Side-chain swaps in a nanobody modelled against an AsnC family transcriptional regulator

The target is an AsnC family transcriptional regulator from Pseudomonadota.

Target sequence: MLDPAKVGAGLTVFARVWFKTQDAEVTLRFAEAVRRFPEVMECYLTTGECDAVLRIVTADLHSYWRFQADHLTRIPSVLSVKTDVPMETLKRSYELPVR

Starting nanobody, numbered sequentially along the chain: QVQLQESGGGLVQAGGSLRLSCTVSGRAFSNGIMGWFRQAAGKGREFVAAMILLTGKTYHTDSVKGRFTISKDSAKNTMYLQMNSLKPEDTAVYYCAHLDLGRPYTPDDPLYNWGQGTQVTVSS

Modelled complex:
Amino acid sequence: MLDPAKVGAGLTVFARVWFKTQDAEVTLRFAEAVRRFPEVMECYLTTGECDAVLRIVTADLHSYWRFQADHLTRIPSVLSVKTDVPMETLKRSYELPVR
Amino acid sequence: QVQLQESGGGLVQAGGSLRLSCTVSGRAFSNGIMGWFRQAAGKGREFVAAMILLTGKTYHTDSVKGRFTISKDSAKNTMYLQMNSLKPEDTAVYYCAHLDLGRPYTPDDPLYNWGQGTQVTVSS
Repeated sequence: MLDPAKVGAGLTVFARVWFKTQDAEVTLRFAEAVRRFPEVMECYLTTGECDAVLRIVTADLHSYWRFQADHLTRIPSVLSVKTDVPMETLKRSYELPVR
Repeated sequence: QVQLQESGGGLVQAGGSLRLSCTVSGRAFSNGIMGWFRQAAGKGREFVAAMILLTGKTYHTDSVKGRFTISKDSAKNTMYLQMNSLKPEDTAVYYCAHLDLGRPYTPDDPLYNWGQGTQVTVSS
């Protein structure tokens, strides 16, 4: 079993996903599909330009593109996927702003 | 719309060096990924190296780490693969590949836009 640390730092990307149609059954099928992928760390339905945003973690860039091509775009509800690769993490916090 | 032209291939003896170039036209040298794949006779196309153009971060397959270096010249819209300490097993057709991060992809889109390839032959 490969240790992620032995293959270098992992790659985090954000995938923007558009659905073929905008109904609840499409959303349900997409959610069911993505739950089976350990590479998908977070998945949000969004109100903006795209229908969903996913945070995806893979070993490297090539592994991500294979995941996108072989799995993510193959989900029947998916029309298209656009990938955003973070240039740098400027801030990350897990503390809720309680004030 | 993206067009890729490789050059720099040829015949070289084991232990030698070559530098491959890939010149890109269209909107390619913006938000994208550029890489090199190779295909030996009778085998599938395999990943060699890639670069995320905006960050400059690079990735290499294990068999070429320390020997091959991927780089770019953004002013010339050109990516390079410097290949040192060449071995006969590096003999293959080398393909430049591009993926545009500025647009969405459908299931029908090819994974990469490909060049026509350049032959590298390493004699023992």

Every structure and binding outcome described here is computed, and none comes from a measurement.

(1) In the presence of Y112I, in the binder's CDR3 loop, predicted binding to the target appears diminished. Neither the starting design nor the mutant can be placed reliably on the target, so no contacts explain the cost of trading an aromatic ring for a branched aliphatic side chain. The starting design remains the best design so far.

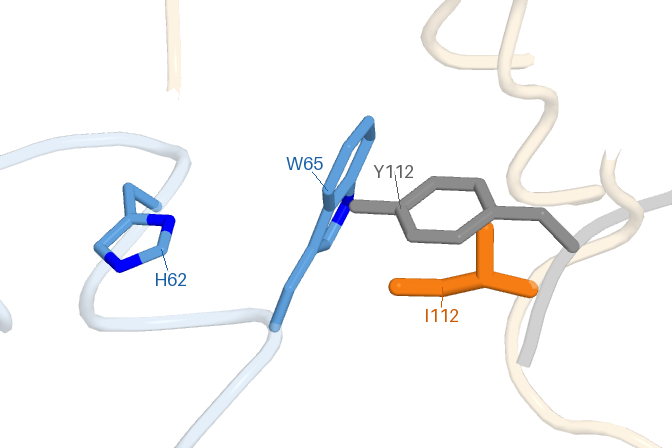
Y112I is shown near target His62 and Trp65, with the old side chain in gray, the new one in orange and target residues in blue. The close-ups each come from a single predicted structure, whose polar contacts are dashed; a bond that most other predictions lack is treated as absent in the text.

(2) When L99Q is modelled in CDR3, the complex is stabilized. The binder has no reliable placement with Leu99, but now settles where Gln99 hydrogen-bonds to Trp65 and Gln68 on a target helix. An amide can donate and accept hydrogen bonds, which leucine's side chain cannot, and this probably helps to locate the loop. The swap is carried forward.

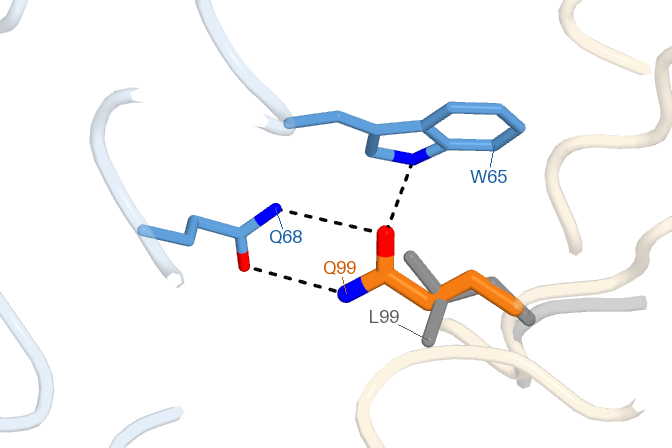
L99Q is shown with target Trp65 and Gln68.

(3) Next to the best design so far, the CDR3 mutant P107H is predicted to bind about equally well. Binder Pro107 rests against target Thr73, and histidine reaches both Thr73 and Arg74. Elsewhere, hydrogen bonds are lost from binder Lys57 to the target Gly10 backbone and from the binder Leu101 backbone to target Lys82, while binder Tyr105 leaves target Thr73. Gain and losses may cancel, and the swap is not adopted.

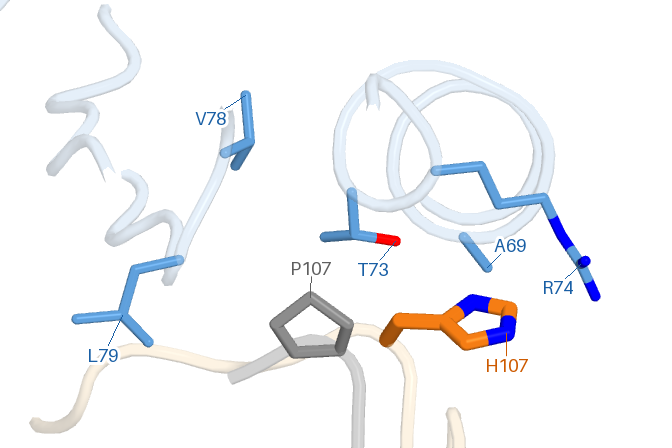
P107H is shown with target Thr73, Arg74, Val78 and Leu79.

(4) The CDR3 mutant L101R is compared with the best design so far, and its predicted binding is judged far worse. Binder Leu101 lies against Thr83 on a target strand, and its backbone hydrogen-bonds to target Lys82. With arginine, the binder no longer docks convincingly, perhaps because a long, charged side chain does not fit where the compact leucine sits. Leu101 stays.

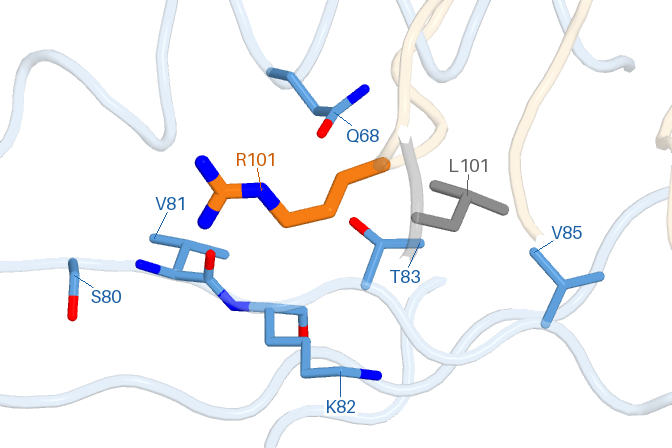
L101R is laid onto the earlier design's pose, near target Gln68, Lys82, Thr83 and Val85.

(5) In a word, the prediction for Y105H in CDR3 is worse. Binder Tyr105 hydrogen-bonds to target Gln68, packs against target Thr73 and Val81, and pairs backbone to backbone with that valine. Histidine keeps only the backbone pairing, and the bond from binder Lys57 to the target Gly10 backbone also goes. The smaller ring seems unable to bridge the target's helix and strand, and the swap is dropped.

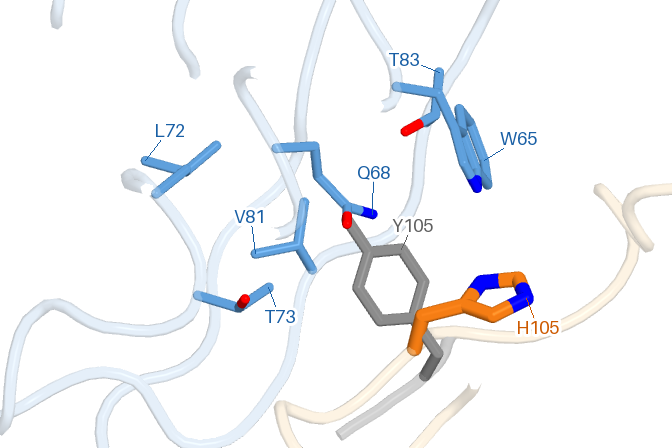
Y105H is shown with target Gln68, Thr73 and Val81.

(6) With A50Y in CDR2, predicted binding appears diminished. Binder Ala50 only grazes target Leu61, which might suggest room for more packing, yet the tyrosine mutant has no dependable placement. The space beside this target helix is probably too small for a phenol ring. Ala50 is retained.

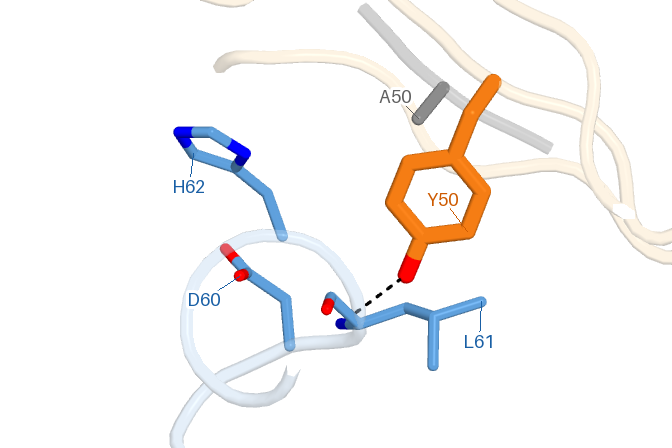
A50Y is shown with target Asp60, Leu61 and His62.

(7) When Y112I is modelled again, now alongside Gln99, the complex is stabilized. Both tyrosine and isoleucine pack against target Trp65, but in the mutant binder Ala97 meets that ring too. The smaller side chain may let the binder close around the indole. The same swap was unfavorable in the starting design, so its benefit probably depends on the placement that came with Gln99. Y112I is carried forward.

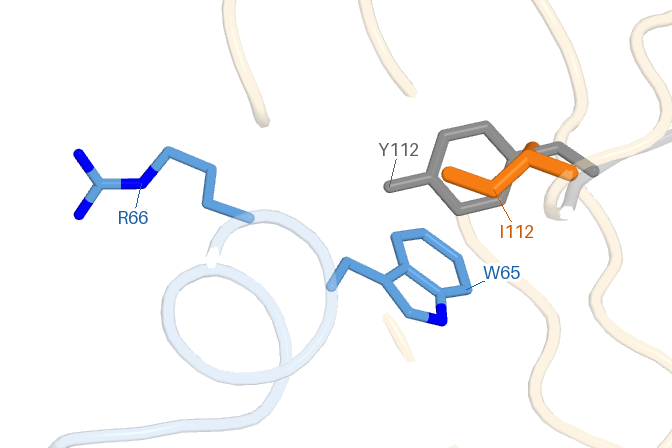
Y112I is shown with target Trp65 and Arg66.

(8) Next to the best design so far, the Q99I mutant is predicted to bind far worse. Isoleucine still lies against target Trp65 but cannot make glutamine's hydrogen bonds to target Trp65 and Gln68. Binder Ala97 also leaves the tryptophan, and binder Tyr105 loses its bond to target Gln68 and its packing against target Val81. As with the original leucine, a hydrophobic side chain seems a poor substitute for the amide. Gln99 stays.

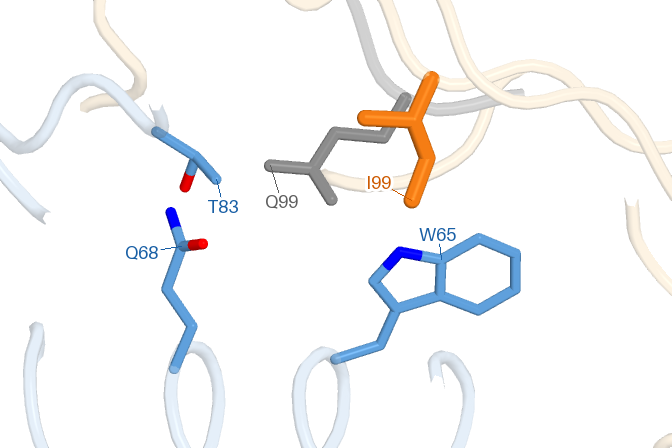
Q99I is shown with target Trp65, Gln68 and Thr83.

(9) Set against the best design so far, the CDR3 mutant A97L is judged worse in predicted binding. Leucine contacts target Trp65 as alanine does, and binder Ala50 now reaches that ring, but binder Gln99 no longer packs against it. The added bulk may shift the tryptophan away from a more useful partner. Ala97 is kept.

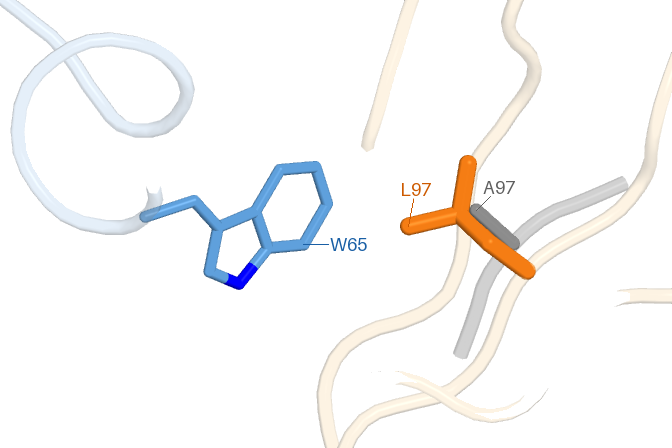
A97L is shown with target Trp65.

(10) In a word, the prediction for Y105W is better. Tryptophan preserves tyrosine's packing against target Thr73 and Val81 and its backbone pairing with the valine. It gives up the hydrogen bond to target Gln68, while its backbone gains one to target Ser80. The broad ring may seat CDR3 more firmly along the target strand, outweighing the lost bond. Y105W joins L99Q/Y112I in the best design so far.

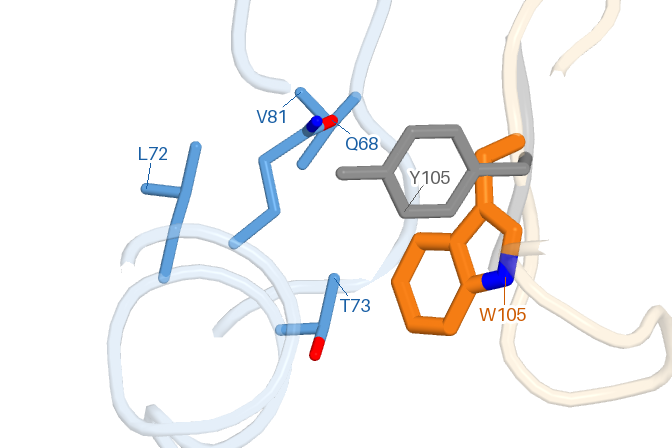
Y105W is shown with target Gln68, Leu72, Thr73 and Val81.

(11) In the presence of L101Y, predicted binding appears greatly diminished. Tyrosine keeps leucine's backbone hydrogen bond to target Lys82 and its packing against target Thr83, and even reaches target Val85, so the contacts do not explain the loss. Taken with the arginine mutant, the result suggests that this position tolerates larger, more polar side chains poorly. Leu101 is retained.

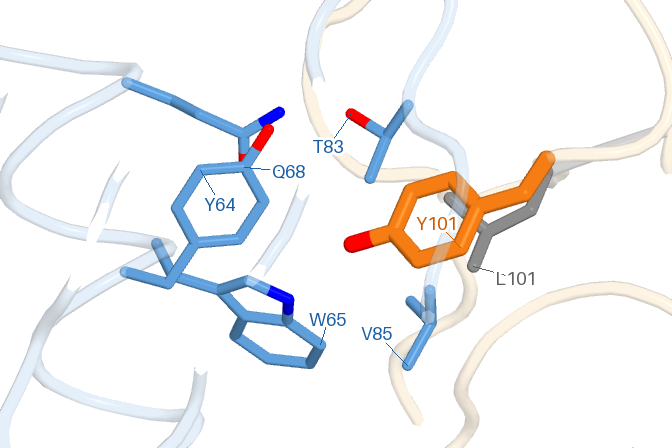
L101Y is shown with target Tyr64, Trp65, Gln68, Thr83 and Val85.

(12) When P104G is modelled in CDR3, the stability of the complex is essentially unaffected. Binder Pro104 packs against target Trp18 and Lys82, whereas glycine only brushes target Val81 and Lys82. The binder Leu101 backbone also loses its bond to that lysine. The contacts do not show why these losses cost so little. With no predicted gain, Pro104 stays.

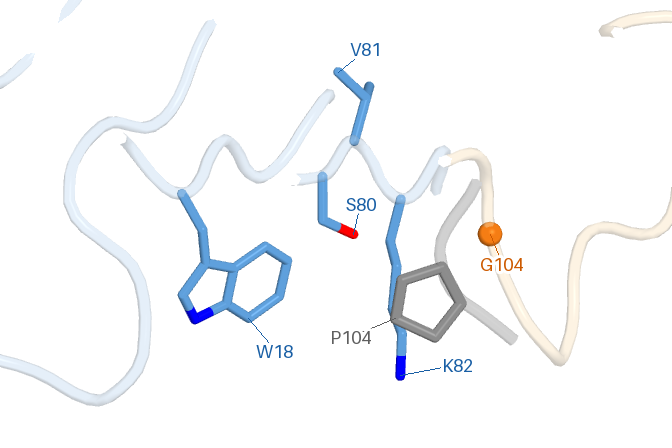
P104G is shown with target Trp18, Ser80, Val81 and Lys82.

(13) Beside the best design so far, the W105S mutant is expected to bind worse. Serine keeps the backbone pairing with target Val81 and adds a side-chain hydrogen bond to that backbone, but loses the packing against target Thr73 and Val81 and the bond to target Ser80. In CDR2, Ala50 and Ile52 stop packing against target Leu61, and binder Tyr59 leaves target Asp60. A new polar contact apparently cannot replace the ring, and Trp105 is kept.

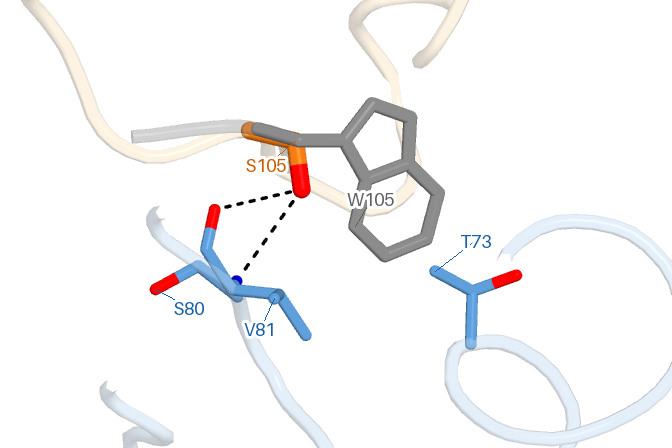
W105S is shown with target Thr73, Ser80 and Val81.

(14) The W105V mutant is compared with the best design so far, and its predicted binding is judged worse. Of tryptophan's contacts, only the backbone pairing with target Val81 survives, and binder Ile52 and Tyr59 again part from target Leu61 and Asp60, respectively. Hydrophobicity alone seems insufficient: like histidine and serine, valine probably lacks the necessary reach. Trp105 stays.

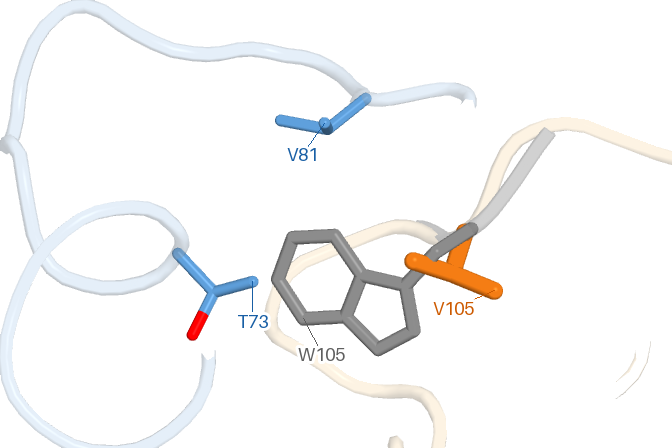
W105V is shown with target Thr73 and Val81.

(15) In a word, the prediction for P107H, now made on L99Q/Y105W/Y112I, is better. Here binder Pro107 only skims target Val78 and Leu79, whereas histidine hydrogen-bonds to the valine's backbone and packs against the leucine. Imidazole offers both a hydrogen-bond donor and a flat face, which proline lacks. The earlier, neutral version met target Thr73 and Arg74 instead, so the intervening swaps may have repositioned the loop. P107H is carried forward.

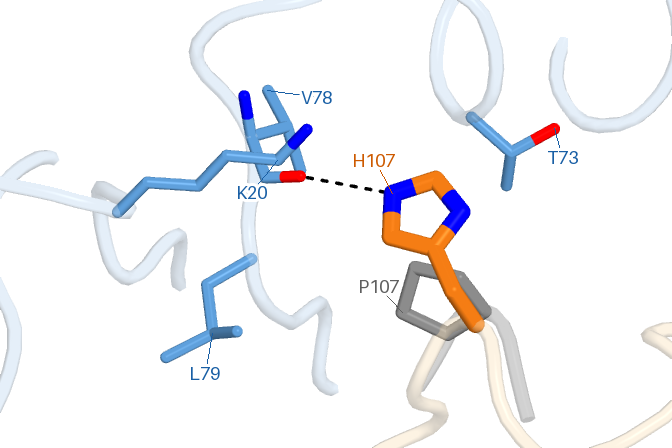
P107H is shown with target Lys20, Thr73, Val78 and Leu79.

(16) With G35K in CDR1, predicted binding appears sharply diminished. Binder Gly35 makes only marginal contact with target Trp65, and the lysine mutant cannot be placed reliably at all. There is probably no room for a long, charged side chain so close to the indole. Gly35 is retained.

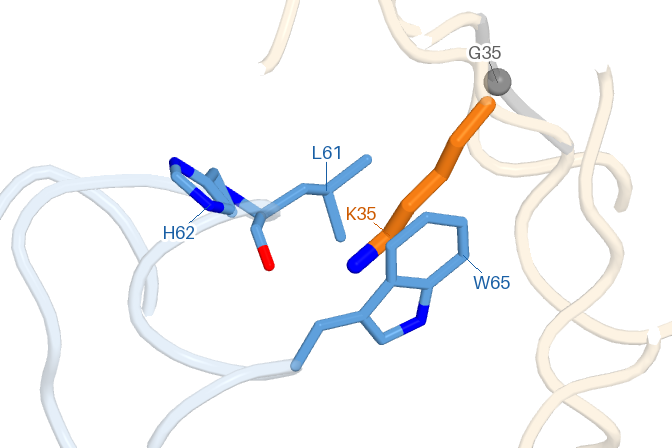
G35K is laid onto the earlier design's pose, near target Leu61, His62 and Trp65.

(17) When G35L is modelled, the complex is strongly destabilized. Where glycine grazes target Trp65, leucine finds no consistent target contact. The tryptophan also loses its packing with binder Ile33 and Ala97 and its hydrogen bond with binder Gln99. Since both a charged and a neutral side chain fare badly here, bulk is the likely cause. Gly35 stays.

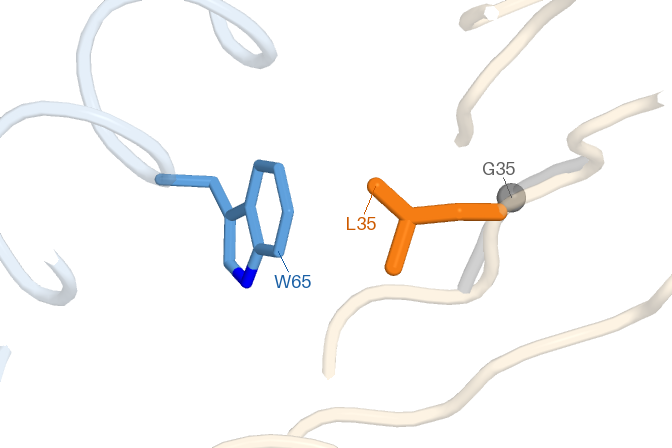
G35L is shown with target Trp65.

(18) Next to the best design so far, the CDR2 mutant I52L is predicted to bind about equally well. Binder Ile52 touches target Leu61 and Val85, while leucine keeps only the valine contact. Similar size and hydrophobicity may be enough here, since other binder residues also cover target Leu61. The swap is not adopted.

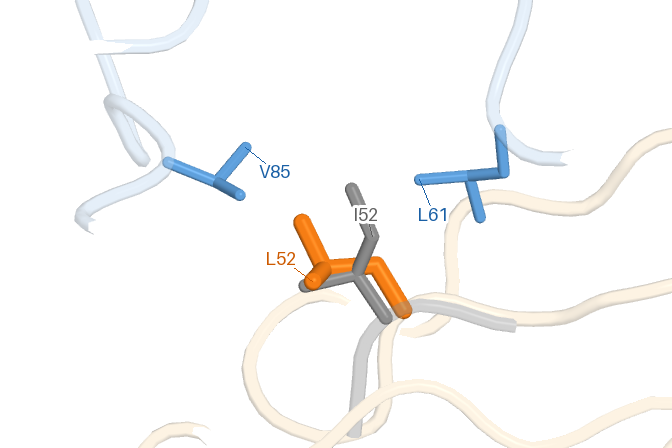
I52L is shown with target Leu61 and Val85.

(19) Set against the best design so far, the CDR3 mutant L111V is judged worse in predicted binding. Binder Leu111 lies along a target helix, against Gln68, Ala69 and Thr73, and the shorter valine reaches only the glutamine. Binder Trp105 gains a hydrogen bond to target Gln68 and packing against target Leu72, but loses its backbone bond to target Ser80. That rearrangement apparently does not make up for the reduced coverage of the helix, and Leu111 is kept.

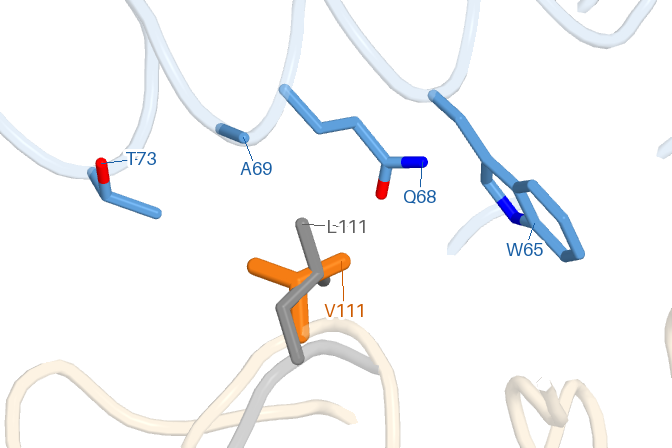
L111V is shown with target Trp65, Gln68, Ala69 and Thr73.

The best design overall is L99Q/Y105W/P107H/Y112I. It is predicted to bind far better than the starting nanobody, and its interface is modelled with confidence.

Final sequence: QVQLQESGGGLVQAGGSLRLSCTVSGRAFSNGIMGWFRQAAGKGREFVAAMILLTGKTYHTDSVKGRFTISKDSAKNTMYLQMNSLKPEDTAVYYCAHQDLGRPWTHDDPLINWGQGTQVTVSS

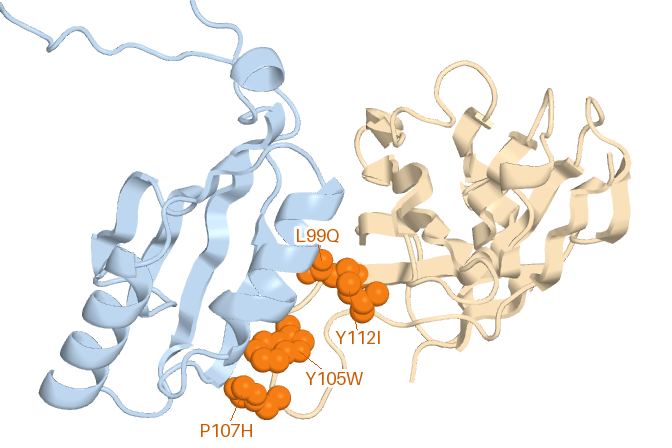
The whole final complex is shown with the target in pale blue, the binder in pale orange and the side chains that differ from the start as orange spheres.

The predictions favor a binder that surrounds target Trp65 without crowding it. Binder position 99 does best with an amide that hydrogen-bonds to target Trp65 and Gln68, and with that in place, isoleucine is preferred to tyrosine at 112. Binder Gly35, Ala50 and Ala97 are best left small. Binder Ile33, Phe37, Phe47 and Tyr59 complete the modelled packing across target Asp60, Leu61, His62 and Trp65, although none of them was varied, and either isoleucine or leucine serves at binder position 52.

Along the target's Val78 to Thr83 stretch and the adjacent helix, the predictions favor a large aromatic at binder position 105, preferably tryptophan, leucines at 101 and 111, and histidine at 107 once it can reach the target Val78 backbone. They disfavor added bulk at binder positions 35, 50, 97 and 101, a purely hydrophobic side chain at 99, and shorter side chains at 105 or 111, even when such a swap adds a contact of its own.